# Predicted effects of sequence changes in a nanobody against a *Gaiella* cupin-domain protein

## Target and binding site

The target was a cupin domain-containing protein from *Gaiella* sp.; the sequence used may be one domain of it. Cupins are built around a conserved β-barrel fold. All structures and binding changes described here were computed by a model; none was measured in an experiment.

Target sequence: MSYKALDADEMNVTWGTFRMVRHELGGTAFGLNQIDFPPYKVGPEHDEMQSGQEEIYYCISGSGTLTIDGDPVELRPGRYILVSPDAKRHPEAGEDGMSFICAGGVPGGVYEPWVPPEE

The binder was a nanobody, a single antibody domain that contacts its target mainly through three loops, CDR1 to CDR3. Its residues are numbered sequentially along the chain, not by an antibody scheme.

Starting binder sequence: QVQLQESGGGLVQAGGSLRLSCAASGRISSIYEMGWFRQAPGTEREFVAAIDLSDGDTYYADSVKGRFTISIDKAKNTVYLQMNSLKPEDTAVYYCAALRFISILQLHEYWGQGTQVTVSS

Structure prediction before any mutation:
Amino acid sequence: MSYKALDADEMNVTWGTFRMVRHELGGTAFGLNQIDFPPYKVGPEHDEMQSGQEEIYYCISGSGTLTIDGDPVELRPGRYILVSPDAKRHPEAGEDGMSFICAGGVPGGVYEPWVPPEE
Amino acid sequence: QVQLQESGGGLVQAGGSLRLSCAASGRISSIYEMGWFRQAPGTEREFVAAIDLSDGDTYYADSVKGRFTISIDKAKNTVYLQMNSLKPEDTAVYYCAALRFISILQLHEYWGQGTQVTVSS
Repeated sequence: MSYKALDADEMNVTWGTFRMVRHELGGTAFGLNQIDFPPYKVGPEHDEMQSGQEEIYYCISGSGTLTIDGDPVELRPGRYILVSPDAKRHPEAGEDGMSFICAGGVPGGVYEPWVPPEE
Repeated sequence: QVQLQESGGGLVQAGGSLRLSCAASGRISSIYEMGWFRQAPGTEREFVAAIDLSDGDTYYADSVKGRFTISIDKAKNTVYLQMNSLKPEDTAVYYCAALRFISILQLHEYWGQGTQVTVSS
């Protein structure tokens, strides 16, 4: 097959929160997850120095904040945010929750797909 | 590695209570969240409750709000699910789960073996 298509509700949902979209589709060239936070959920602060990945965040619905090196940047439908690998970032959902995606790849390099642990 | 060991399942009459336990061992310092999921025969595994280990916030599925309480004993690295006012619809295998966060694109999930909860009418 030259393509694979899945609706979000056809994918496994880790913890009611994480859809590992790249893994579900079988892609190998870049990472992509969809994340659905309930209201006010705060995600862990991290950087991407170990992976070397730059990331783009995009909000599908709801709203929230992506705090980048201490600078709160609004994440809302229609806004795209590029984050370099060395920046510390964390997302936080607003009062209505937030559904967002994050895509990632290695500048000038090869993406190495992460594989969930076998059951 | 993270290992999860559940206990506390069993048979109980409707309206009764059970308390599930999940002891975590191994490399537990990077665990971001722990929680409980359940699966009845012929259905998909569904979320029940979770606790964020960084701030203690708790999250519940609508079907269990007000009846179930998740908590943690940090000294024992053990998460509990107190299940009150049990209904036949709560019958399922209950799985303890832990989520280790590496990055937003790389999460490691760990699962226990499951413990059966059966609620008779």

The modelled site combined strand residues, including target F18, N33, I35, F37, F100 and C102, with loop residues, including target W15, K41, P44, H46, E48 and W114. It therefore offered both greasy and aromatic surface and a few charged or polar groups.

In the starting model, CDR3 made most of the contacts. Binder I104 and L105 lay against the strands, F101 against target P44 and H46, and H108 against target W114. Binder E33 in CDR1 and D52 in CDR2 both formed salt bridges with target K41, while several binder residues shared target W15. Each design below was compared with the parent sequence, meaning the best sequence up to that point.

## G35→L

Relative to the parent sequence, G35→L was predicted to bind worse. Binder G35, in CDR1, made only slight contact with target W15. The model found no reliable placement for the leucine that replaced it. Glycine has no side chain, so the likely problem was added bulk where there was little room. The parent sequence was kept.

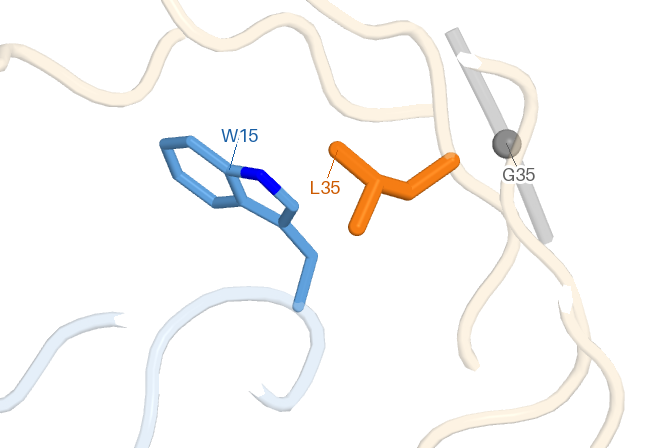
Close-up of G35→L with target W15; the old side chain is gray, the new one orange and the target's residue blue. Dashes in these pictures mark polar contacts in a single prediction; a bond that most other predictions lack is treated as absent in the text.

## L99→I

Of the two, the parent sequence and the L99→I variant, neither was predicted to be the better binder. Binder L99, in CDR3, rested on target W15 and F18. Isoleucine kept both contacts and also reached target T14. The two side chains are similar in size and equally greasy, which probably explains the even result. The parent sequence was retained.

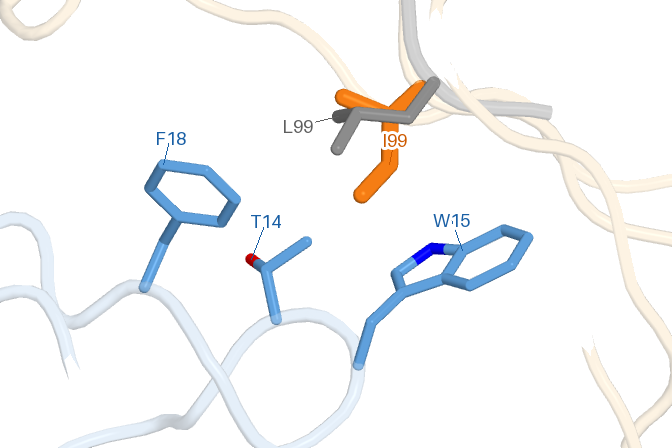
Close-up of L99→I with target T14, W15 and F18.

## Y32→I/L105→K

The predicted affinity conferred by Y32→I/L105→K trailed that of the parent sequence. Binder Y32, in CDR1, had hydrogen-bonded to target K41 and lain against K41 and P44. Binder L105, in CDR3, had touched target G31, L32, N33, E55 and C102. Neither new side chain could be placed with confidence. Isoleucine cannot make tyrosine's side-chain hydrogen bond, and lysine brings a charge to a spot that had held a greasy residue. The pair was tested together, so the loss cannot be assigned to either change. Neither was carried forward.

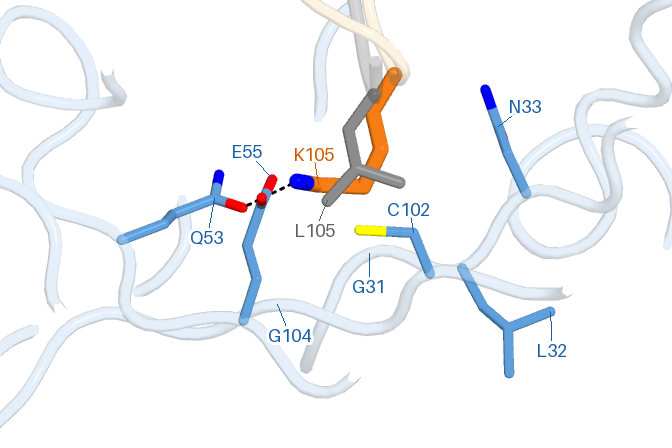
Close-up of L105→K with target G31, L32, N33, Q53, E55, C102 and G104.

## F101→I

Carrying F101→I, the binder was predicted to be no different from the parent sequence in strength. Binder F101, in CDR3, sat against target P44 and H46. Isoleucine kept P44, gave up H46 and met target F18 instead. Nearby, binder Y32 lost its hydrogen bond to target K41 but gained contact with G43. One greasy contact appears to have been exchanged for another, with little net effect. Phenylalanine stayed in the parent sequence.

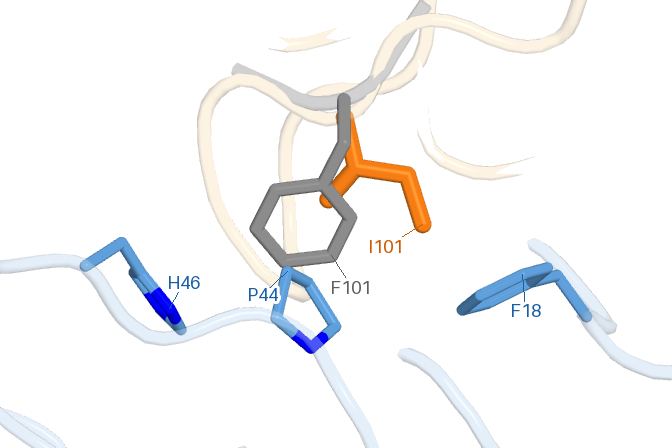
Close-up of F101→I with target F18, P44 and H46.

## S103→D/L107→Y

Relative to the parent sequence, S103→D/L107→Y was predicted to bind worse. Both positions are in CDR3. Binder S103 had hydrogen-bonded to target E48, and binder L107 had packed against target F18. The model placed neither replacement confidently. Both new side chains are larger than the ones they replaced, so crowding is a possible cause, but the design does not show which change did the harm. Both were dropped.

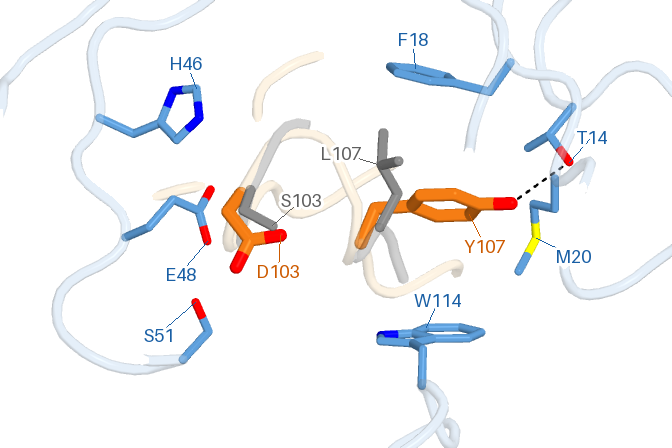
Close-up of L107→Y and S103→D with target T14, F18, M20, H46, E48, S51 and W114.

## D52→E/I104→F

Of the two, the parent sequence and the D52→E/I104→F variant, the better predicted binder was the variant. In CDR2, glutamate at position 52 kept the salt bridge that aspartate had made with target K41. In CDR3, I104 had touched target I35, Y57 and C102. Phenylalanine covered more: target F18, I35, F37, H46, P91, F100 and C102. Its backbone still hydrogen-bonded to N33, though no longer to H46, and binder E33 lost its salt bridge with K41.

The larger aromatic side chain suits this greasy, aromatic-rich surface and may have driven the gain, but the pair was not separated. Both changes were carried forward, giving a new parent sequence with E52 and F104.

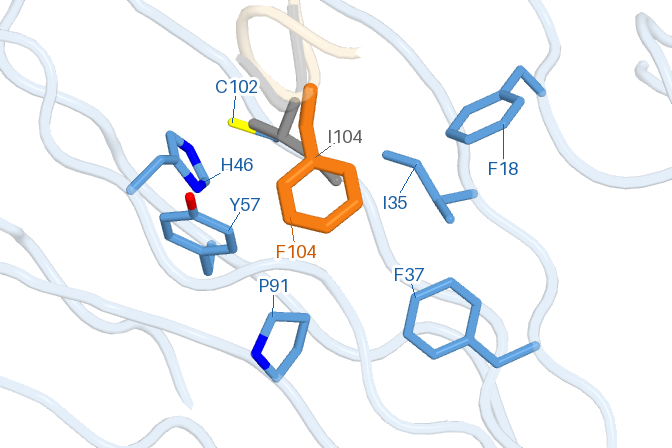
Close-up of I104→F with target F18, I35, F37, H46, Y57, P91 and C102.

## I102→V

The predicted affinity conferred by I102→V equalled that of the parent sequence. Binder I102, in CDR3, only grazed target H46, and valine did the same. The change removed a little greasy bulk from a residue that contributed few contacts, so a neutral result is unsurprising. Isoleucine was kept.

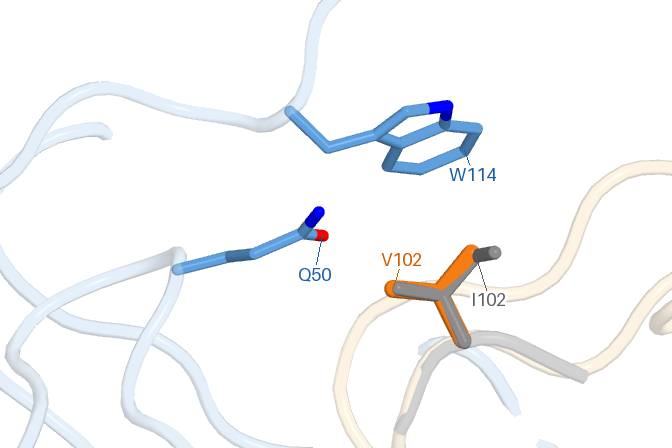
Close-up of I102→V with target Q50 and W114.

## G35→N/L99→F

Carrying G35→N/L99→F, the binder was predicted to be weaker than the parent sequence. Binder G35 had little contact with target W15, whereas L99 packed on W15 and F18. Neither asparagine nor phenylalanine settled into a dependable position. Both changes add size, which may have disturbed the region around W15. They were made together, so their effects cannot be separated. Neither was kept.

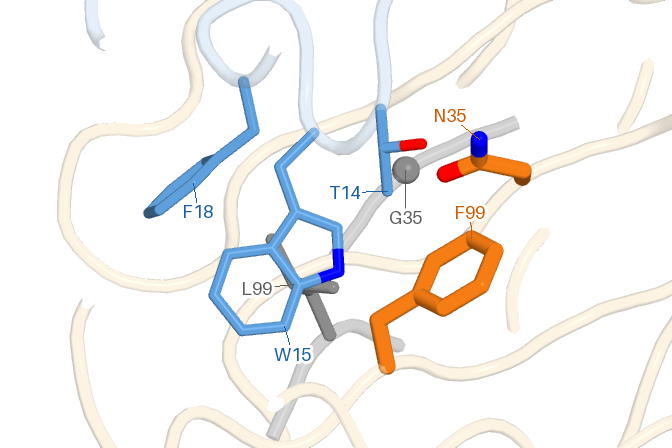
Close-up of L99→F and G35→N with target T14, W15 and F18.

## A97→W/S103→K

Relative to the parent sequence, A97→W/S103→K was predicted to bind far worse. Binder A97, in CDR3, had packed its small side chain on target W15. Binder S103 was by now only lightly in contact with target H46 and E48. Neither replacement had a confident position. Two small residues had become two large ones, so crowding is again the simplest inference, although the share due to each change is unknown. Alanine and serine were retained.

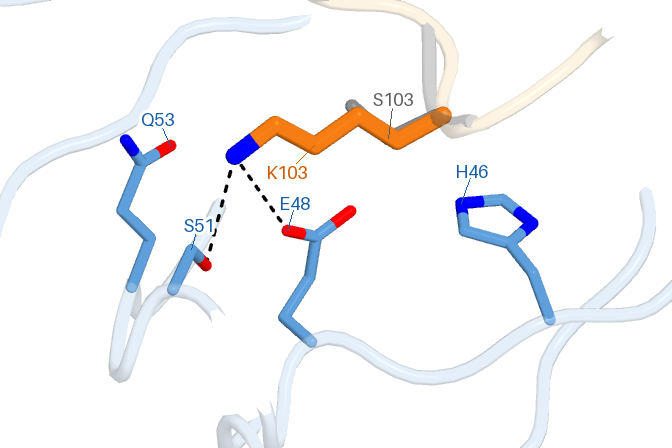
Close-up of S103→K with target H46, E48, S51 and Q53.

## S103→T

Of the two, the parent sequence and the S103→T variant, the better predicted binder was the parent sequence. Threonine kept the hydroxyl group and made fuller contact with target H46 and E48 than serine had. The contacts therefore do not explain the loss. Threonine's extra bulk may have carried a cost that they do not show. Serine stayed.

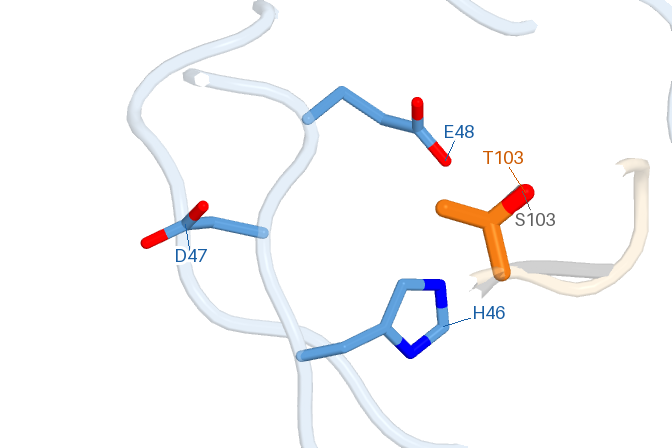
Close-up of S103→T with target H46, D47 and E48.

## H108→L

The predicted affinity conferred by H108→L equalled that of the parent sequence. Binder H108, in CDR3, lay against target W114. Leucine left W114 and settled on target P116 instead. One nonpolar neighbor seems to have stood in for another at no clear cost or benefit. Histidine was kept.

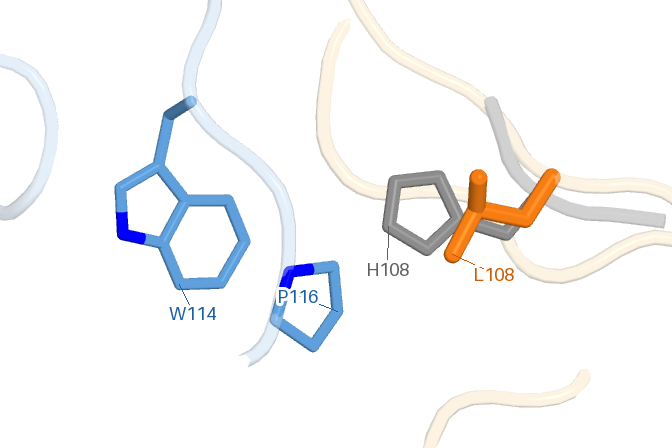
Close-up of H108→L with target W114 and P116.

## Q106→N

Carrying Q106→N, the binder was predicted to be no different from the parent sequence in strength. Binder Q106, in CDR3, touched target W114, and the shorter asparagine preserved that contact. Both side chains end in the same amide group, which fits the neutral prediction. Glutamine remained.

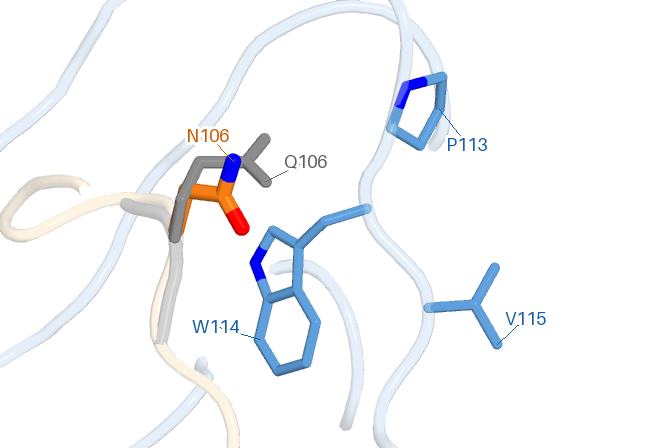
Close-up of Q106→N with target P113, W114 and V115.

## E52→P

Relative to the parent sequence, E52→P was predicted to bind the same. Proline could not replace the salt bridge between binder E52 and target K41, and it made no steady contact of its own. However, binder E33 regained a salt bridge with K41, and F104 added contact with target P44. One acid may have covered for the loss of the other. Glutamate was kept.

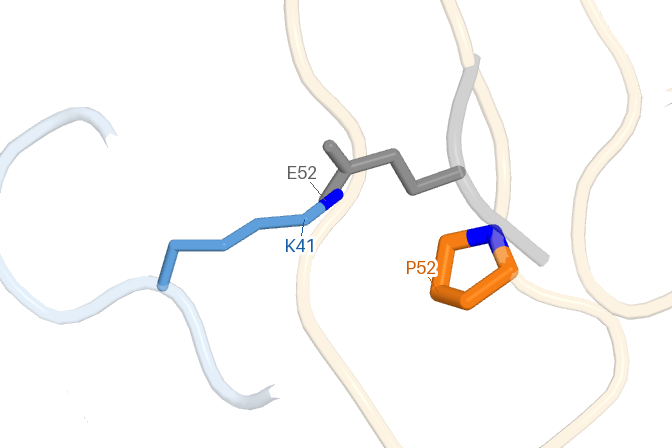
Close-up of E52→P with target K41.

## F101→W

Of the two, the parent sequence and the F101→W variant, the better predicted binder was the parent sequence. Phenylalanine lay against target P44 and H46, but the model could not position tryptophan reliably. Tryptophan is also aromatic, so its greater size is the likelier difficulty. Phenylalanine was retained.

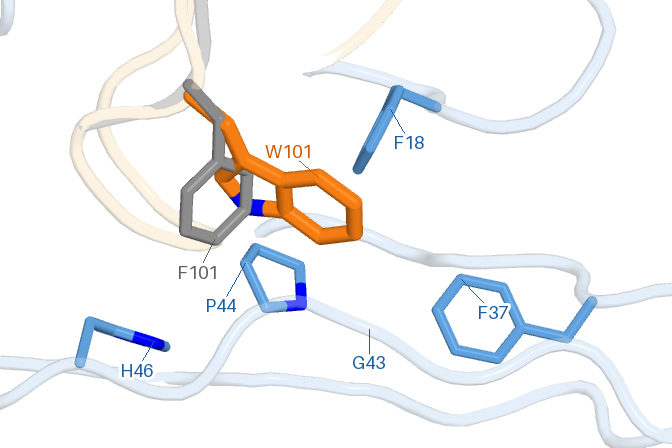
Close-up of F101→W with target F18, F37, G43, P44 and H46.

## L105→S

The predicted affinity conferred by L105→S far exceeded that of the parent sequence. Leucine had packed on target G31, L32, N33, C102 and G104. Serine gave up much of that contact but hydrogen-bonded to target Q53 and E55, while touching C102 and A103. Binder F47, a framework residue, also gained contact with target T14, W15 and G16. Against this, L99 lost F18 and E109 lost T14.

The likely reason is that a small polar side chain could satisfy polar target groups that leucine could not. Serine at position 105 joined E52 and F104 in the new parent sequence.

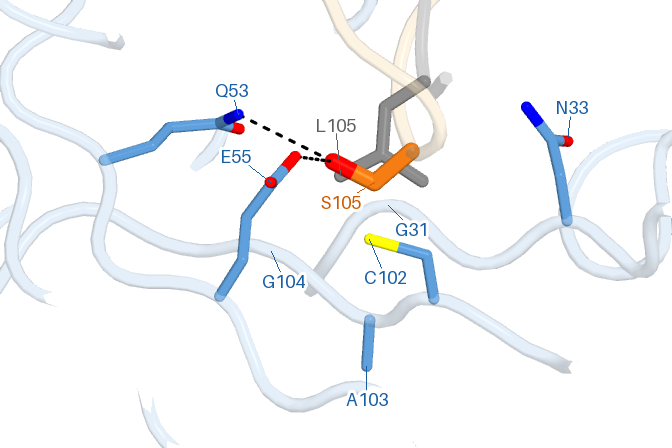
Close-up of L105→S with target G31, N33, Q53, E55, C102, A103 and G104.

## E109→D

Carrying E109→D, the binder was predicted to be weaker than the parent sequence. Binder E109, in CDR3, had hydrogen-bonded to target W15 and packed on it. Aspartate lost both interactions and touched target M20 instead. New contacts from binder Y32 and L99 to F18, and from F37 to T14, did not make up the difference, while F47 lost T14. Aspartate has the same charge but is shorter, so reach probably mattered. Glutamate was kept.

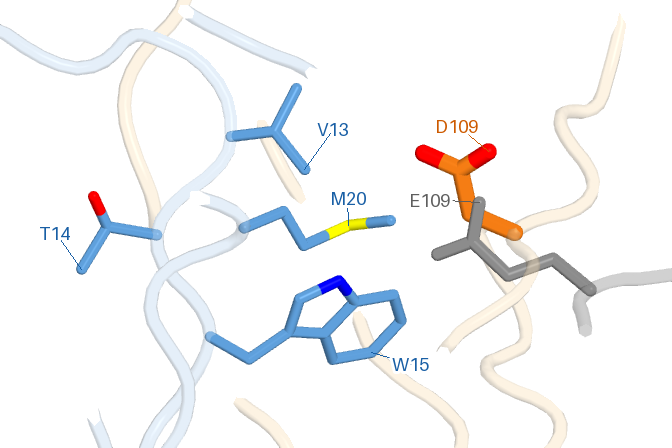
Close-up of E109→D with target V13, T14, W15 and M20.

## E33→M

Relative to the parent sequence, E33→M was predicted to bind better. Both side chains packed on target W15, and in this parent sequence E33 no longer had a salt bridge with target K41. Binder Y32 gained contact with target F18, the backbone of S105 hydrogen-bonded to E55, and Q106 hydrogen-bonded to Q53. A plausible reason is that uncharged, greasy methionine suits the aromatic face of W15 better than an unpaired acid. The change was adopted.

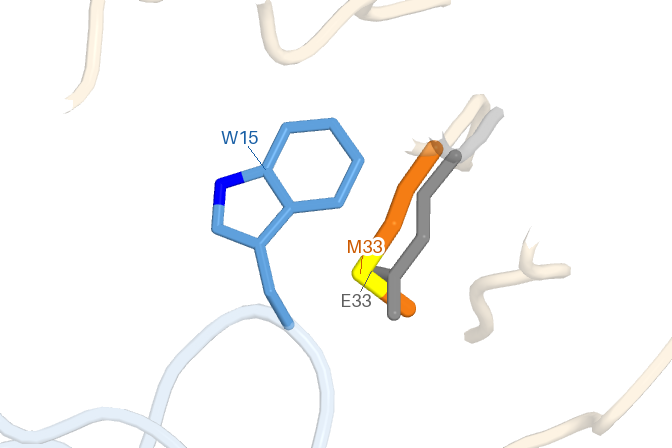
Close-up of E33→M with target W15.

## The best sequence

The best predicted binder carried E33→M, D52→E, I104→F and L105→S. It was expected to bind far better than the starting sequence, and its modelled interface was confident.

Final binder sequence: QVQLQESGGGLVQAGGSLRLSCAASGRISSIYMMGWFRQAPGTEREFVAAIELSDGDTYYADSVKGRFTISIDKAKNTVYLQMNSLKPEDTAVYYCAALRFISFSQLHEYWGQGTQVTVSS

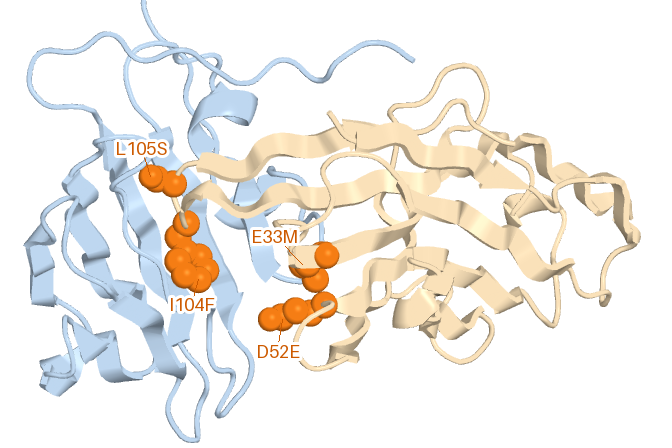
The whole final complex, with the target in pale blue, the binder in pale orange and the side chains that differ from the start as orange spheres.

## What this target wants from a binder

The predictions favor a CDR3 that combines a large aromatic residue with small polar ones. Phenylalanine at 104 covered the greasy strand surface around target F18, I35, F37 and F100, though its benefit was never separated from that of D52→E. Serine at 105 has the clearest support: tested alone, it brought a large predicted gain alongside hydrogen bonds to target Q53 and E55. Lysine there appeared only in a pair predicted to be weaker.

Position 103 favored serine. Threonine alone was predicted to be worse, and aspartate and lysine appeared only in pairs that were also predicted to be worse. Position 109 favored glutamate over the shorter aspartate.

Around target W15, the predictions favor a greasy residue at 33 and caution against bulk at 35. Leucine at 99 could become isoleucine without a predicted change, while phenylalanine there was tested only in a pair predicted to be weaker. At 101, phenylalanine and isoleucine were predicted to be equivalent, but tryptophan was predicted to be worse.

Target K41 attracts acids, and in the final model binder E52, D55 and D57 all formed salt bridges with it. No single acid need be essential, since E52→P was predicted to be neutral when E33 could take over. That test came before E33→M, so position 52 may matter more in the final sequence. Positions 102, 106 and 108 tolerated the single conservative or nonpolar replacements tried, leaving some freedom there.